# A nanobody against a plant RNase P p30 family protein

The target was an RNase P subunit p30 family protein from Pentapetalae, possibly a single domain of it.

Target sequence: MAFFDLNVPYSYPSQSGGKEVAVSVANKLRVKLATKAMELGYVGIAHNHSIGGVMTEKDSCTIPLLTLGSLIKAAPRLSSSVAFHRDLLGVPRSTPFRQYTRVTVKLESKAQCLGLNSGNPVLKSYDIVAVRPMNQYAFDQACTKAEVDIISIDFSNLPFRLMHPTVKAAIKRGVYFEIKYSDLLKDAEKRRQVISNAQLLVDWTKGKNLIISSGSPSVTELRGLFSLLLLLHMDLDGEDNICP

Starting nanobody, numbered sequentially like the target: QVQLVESGGGSVQAGGSLRLSCAASGKTSHTTFYGWFRQAPGKEREGVAALRVIFEATYYADSVKGRFTVSLDNAKNTVYLQMNSLKPEDTALYYCAASSKYSFTGLSPEFYDYWGQGTQVTVSA

All structures and binding effects here are a model's predictions, presumably reasonable guesses, and none was measured.

## The loops around the target's Asp127 and Asp149

Round 1 combined R52N and Y102L, and the design was expected to bind about as well as the start, which stayed the running best. The binder's Arg52 had hydrogen-bonded to the target's Gly174 backbone, whereas the shorter asparagine found no steady partner. Its Tyr102 had bonded to the target's Asn117 backbone and lain against Leu123, Lys124 and their neighbours; leucine met Ile128 and Asp149 instead. The pose shifted, and new contacts elsewhere may have offset the losses.

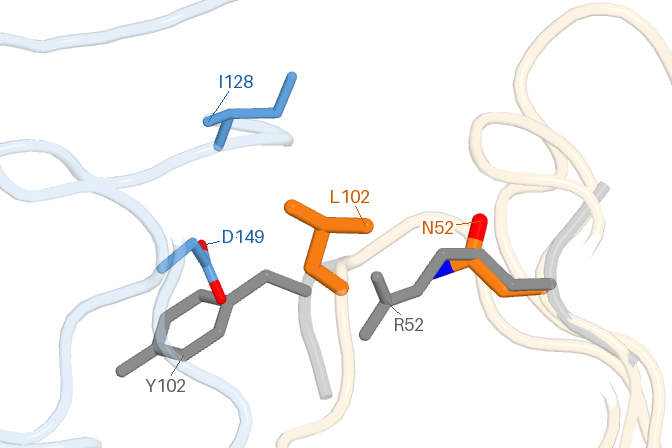
R52N and Y102L near the target's Ile128 and Asp149, with old side chains gray, new ones orange and target residues blue. Each close-up shows one of several predicted models, with close polar atoms joined by dashes; a bond that most other predictions lack is treated as absent in the text.

Round 2, T32L with T105R, gave a design expected to be a stronger binder, and it became the running best. Leu32 packed against the target's Asp127, which threonine had only grazed, and the previously idle position 105 now brushed the target's Arg173. As the pose moved, the binder's Arg52 traded the Gly174 backbone for that of Asp127, and its Tyr102 bonded to the target's Glu147 backbone. Neither replacement could be credited alone.

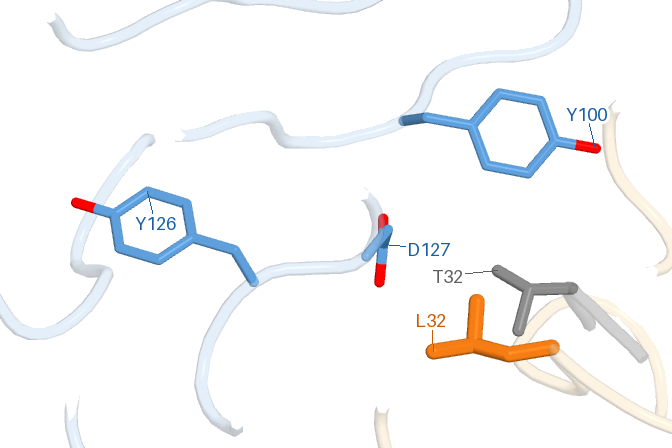
T32L beside the target's Tyr100, Tyr126 and Asp127.

With L32F, R52K, I54V and Y59G, round 3 was expected to yield a far weaker binder. No reliable pose emerged. The replacements disturbed the binder's Leu32 packing, Arg52's salt bridge to the target's Asp149, Ile54's contact with the target's Leu6, Tyr100 and Ile128, and Tyr59's bond to the target's Gly174 backbone. The blame could not be divided.

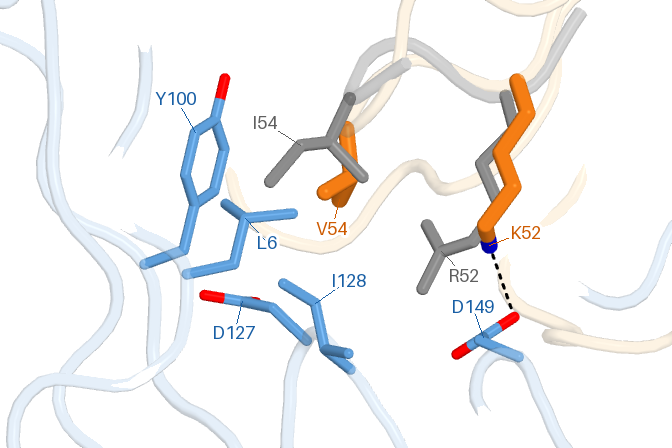
I54V and R52K with the target's Leu6, Tyr100, Asp127, Ile128 and Asp149.

Round 4 made the single replacement G106L, was expected to produce a far stronger binder, and supplied the new running best. Neither glycine nor leucine touched the target steadily. However, the binder's Tyr102 gained packing against the target's Leu123 and Lys124 and a hydrogen bond to Asp149, although Arg52 lost its backbone bond. Glycine is unusually flexible, so leucine may have steadied CDR3 in a shape that seated Tyr102 better.

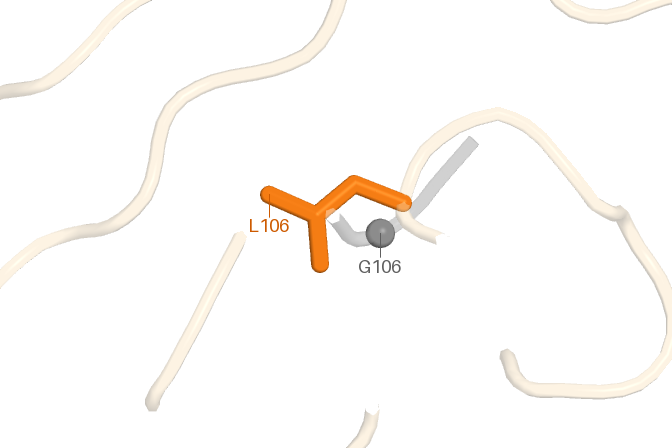
G106L, with no target residue close enough to draw.

L32F returned alone in round 5, and a far weaker binder was expected. Phenylalanine kept the contact with the target's Asp127 and added Tyr100, but the pose shifted and the binder's Tyr102 lost the target's Leu123 and its bond to Asp149. The ring was probably too bulky, gaining a local contact at the expense of the overall fit.

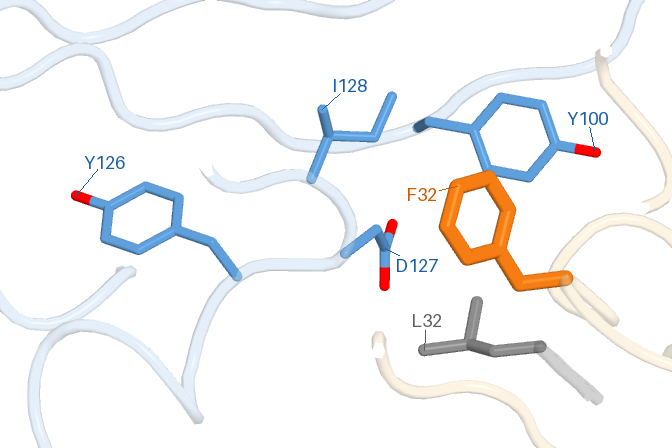
L32F among the target's Tyr100, Tyr126, Asp127 and Ile128.

## CDR2 and CDR3 on neighbouring patches

Round 6 brought F55W and Y59F, with no real change in expected binding, and both were left behind. Tryptophan covered the same target residues as phenylalanine: Leu6, Asp149, Ile150, Tyr176 and Ile211. This largely hydrophobic patch apparently had room for a bigger ring but offered nothing extra for it. The binder's position 59 barely reached the target, with or without its hydroxyl.

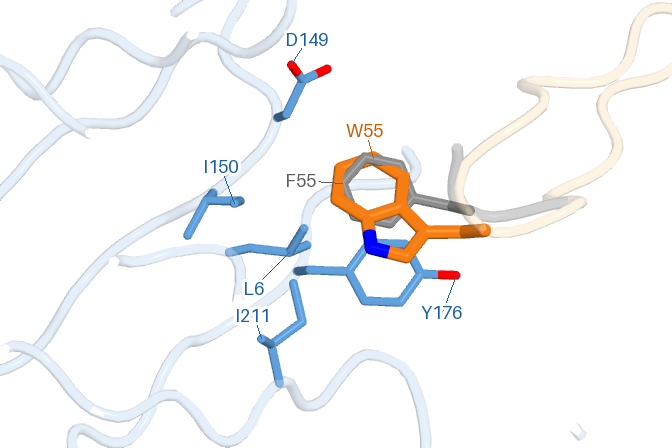
F55W against the target's Leu6, Asp149, Ile150, Tyr176 and Ile211.

The round 7 design, carrying V53I, I54R, F55Y and Y102K, was expected to be a far weaker binder. It could not be placed confidently on the target. Positive charges had replaced the binder's Ile54 and Tyr102, both of which packed against nonpolar target surface. That was a plausible cause, though the individual effects were unresolved.

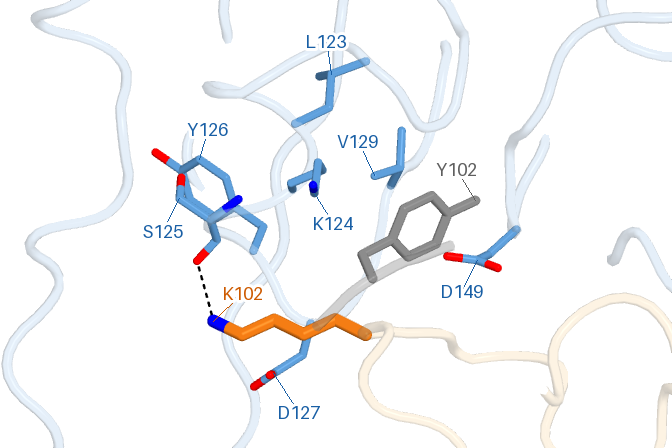
Y102K with the target's Leu123, Lys124, Asp127, Val129 and Asp149.

Pairing I54V with Y102V in round 8 was expected to make a weaker binder. Val54 still met the target's Tyr100 and Ile128, and also touched Leu6. The binder's Tyr102, however, had packed against the target's Leu123, Lys124 and Val129 while bonding to Asp149 and the Glu147 backbone, and valine merely touched Asp127. The pose shifted, and the binder's Ser103 and Phe104 lost their bonds to the target's Ser118. The contacts pointed mainly to position 102.

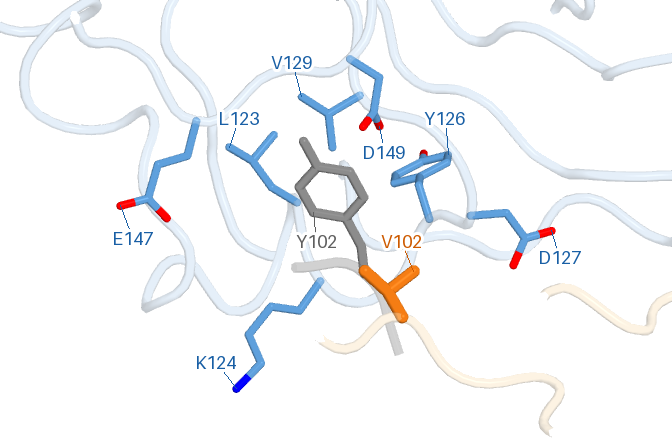
Y102V near the target's Leu123, Lys124, Asp127, Val129 and Asp149.

Round 9 introduced Y102D and F111N, for what was expected to be a far weaker binder. Asp102 put a negative charge beside the target's Asp149, where tyrosine had offered a hydrogen bond. Asn111 lost the phenylalanine's packing against the target's Ser118 and Lys124. Repulsion and lost packing probably both contributed, and the pose moved again.

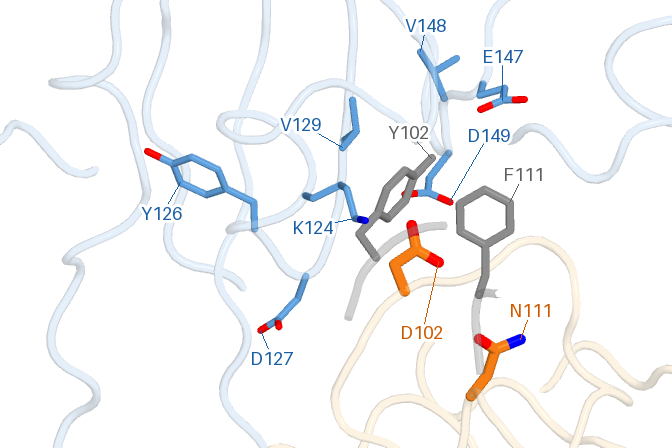
Y102D and F111N with the target's Lys124, Glu147 and Asp149.

## CDR3 and its surroundings

After D113Q in round 10, the design was expected to be neither a stronger nor a weaker binder, and the running best stood. The binder's position 113 made no steady target contact with either side chain, so its charge seemed to matter little.

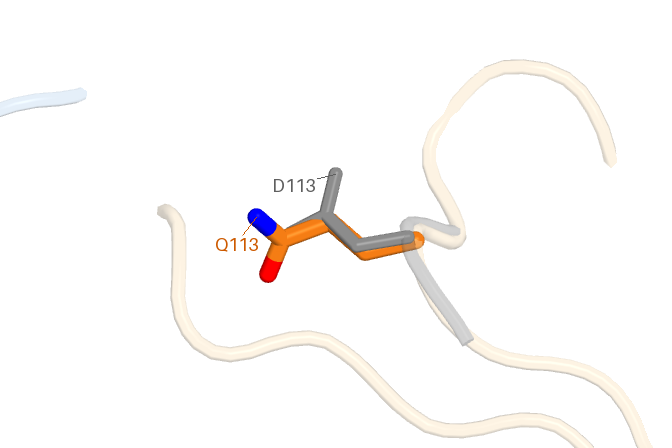
D113Q, with no target residue near enough to show.

Round 11 joined F55Y to F111N and was expected to give a weaker binder. Tyr55 held the target's Leu6 and Tyr176 but lost Asp149, Ile150 and Ile211. Asn111 again made no steady contact, and the binder's Tyr102 came off the target's Leu123 and Lys124. The ring at 111 may have helped support CDR3, but the replacements were not separated.

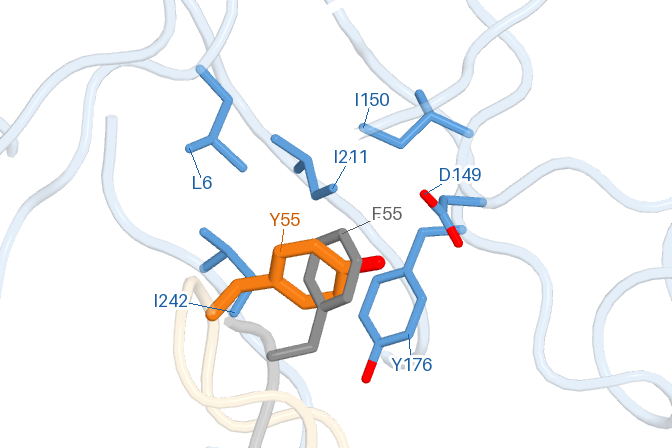
F55Y near the target's Leu6, Asp149, Ile150, Tyr176 and Ile211.

F111Y, in round 12, left expected binding essentially level and was not kept. Tyrosine retained the packing against the target's Ser118, though not Lys124, suggesting that either ring served here.

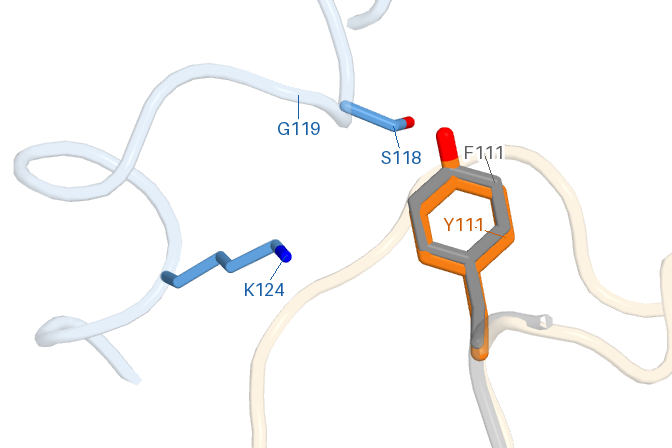
F111Y beside the target's Ser118, Gly119 and Lys124.

In round 13, F104Y was expected to make the nanobody a far weaker binder. Phe104 had nestled among the target's Glu147, Val148, Arg173 and Val175, with its backbone bonded to Ser118. Tyrosine kept only Glu147, and the binder's Tyr102 lost its bond to the target's Asp149. The site probably could not accommodate a polar hydroxyl at the ring's tip.

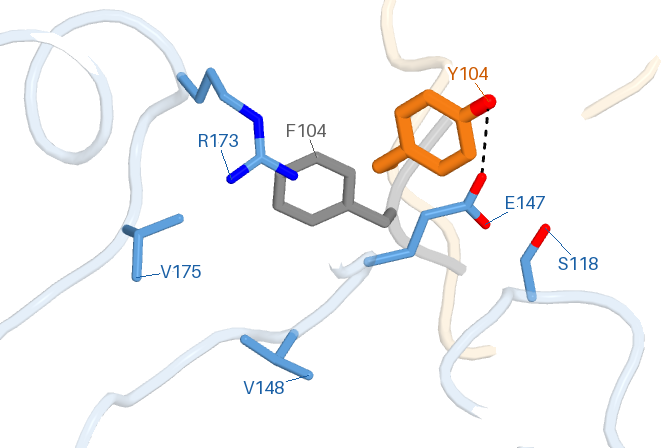
F104Y with the target's Ser118, Glu147, Val148, Arg173 and Val175.

Round 14 tested Y102Q alone, and the expectation was a far weaker binder. Glutamine still bonded to the target's Asp149 and reached the Asp127 backbone, but the packing against Leu123, Lys124 and Val129 vanished. The pose shifted and the bonds to the target's Ser118 broke. Hydrogen bonding alone apparently could not stand in for the ring in this pose.

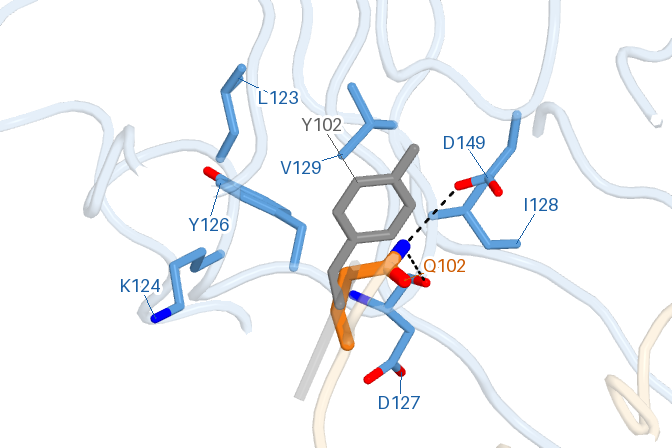
Y102Q near the target's Leu123, Lys124, Asp127, Val129 and Asp149.

Round 15 combined S29D, F55Y, A57N and S99G; the result was expected to be a stronger binder and became the running best. Tyr55 preserved the phenylalanine's packing and added a hydrogen bond to the target's Asp149. Asn57 lay against the target's Tyr176, which alanine had scarcely reached. Asp29 newly grazed the target's Arg98, while the binder's position 99 remained out of contact. No single replacement earned the credit, and the contrast with round 11 suggested that Tyr55's fit depended on the accompanying changes.

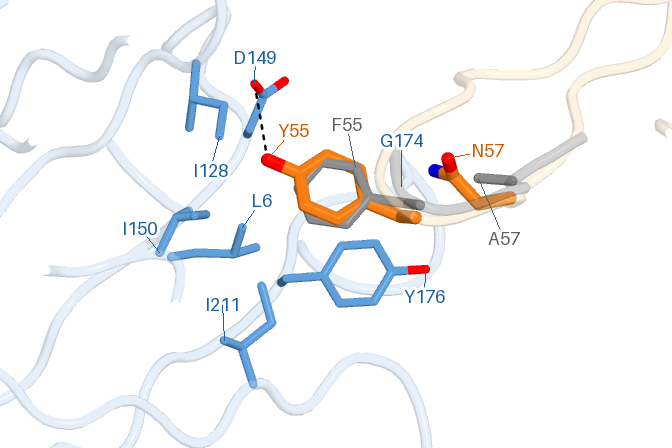
F55Y and A57N with the target's Leu6, Asp149, Ile150, Tyr176 and Ile211.

## The overall best

The round 15 design was the best overall, expected to be a far stronger binder than the start, with a confidently modelled interface. It carried S29D, T32L, F55Y, A57N, S99G, T105R and G106L, and its Arg105 now formed a salt bridge with the target's Glu147.

Final sequence: QVQLVESGGGSVQAGGSLRLSCAASGKTDHTLFYGWFRQAPGKEREGVAALRVIYENTYYADSVKGRFTVSLDNAKNTVYLQMNSLKPEDTALYYCAAGSKYSFRLLSPEFYDYWGQGTQVTVSA

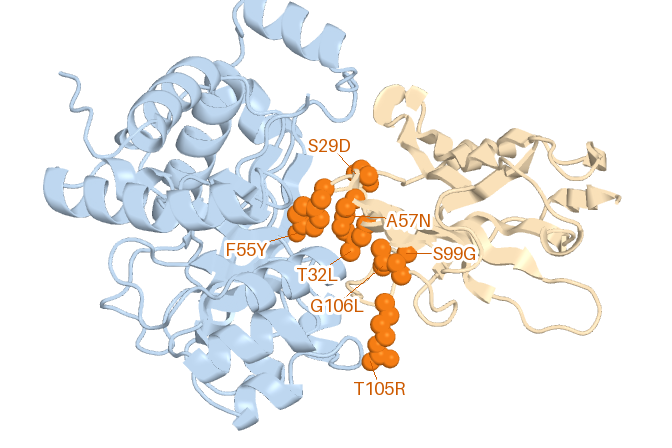
The whole final complex, with the target pale blue, the binder pale orange and side chains that differ from the start as orange spheres.

## What this target wants

The predictions favored a binder anchored by aromatic side chains. Tyrosine at 102 supplied both packing against the target's Leu123, Lys124 and Val129 and a bond to Asp149, while phenylalanine at 104 fitted beside the target's Val148 and Val175. In CDR2, the target's hydrophobic patch accepted phenylalanine, tryptophan or, depending on context, tyrosine at binder position 55, next to an aliphatic residue at 54. The best design also paired Arg52 and Arg105 with the target's Asp149 and Glu147, and kept leucine at 32 and a ring at 111. Leucine was strongly favored over glycine at 106 despite making no steady contact.

The predictions argued against phenylalanine at binder position 32, tyrosine at 104 and glutamine at 102. Valine or charged residues at 102 and asparagine at 111 also fared poorly, though only in combinations. Leucine at 102 was tolerated alongside R52N, but only in the starting design, before CDR3 had settled against the target's Asp149.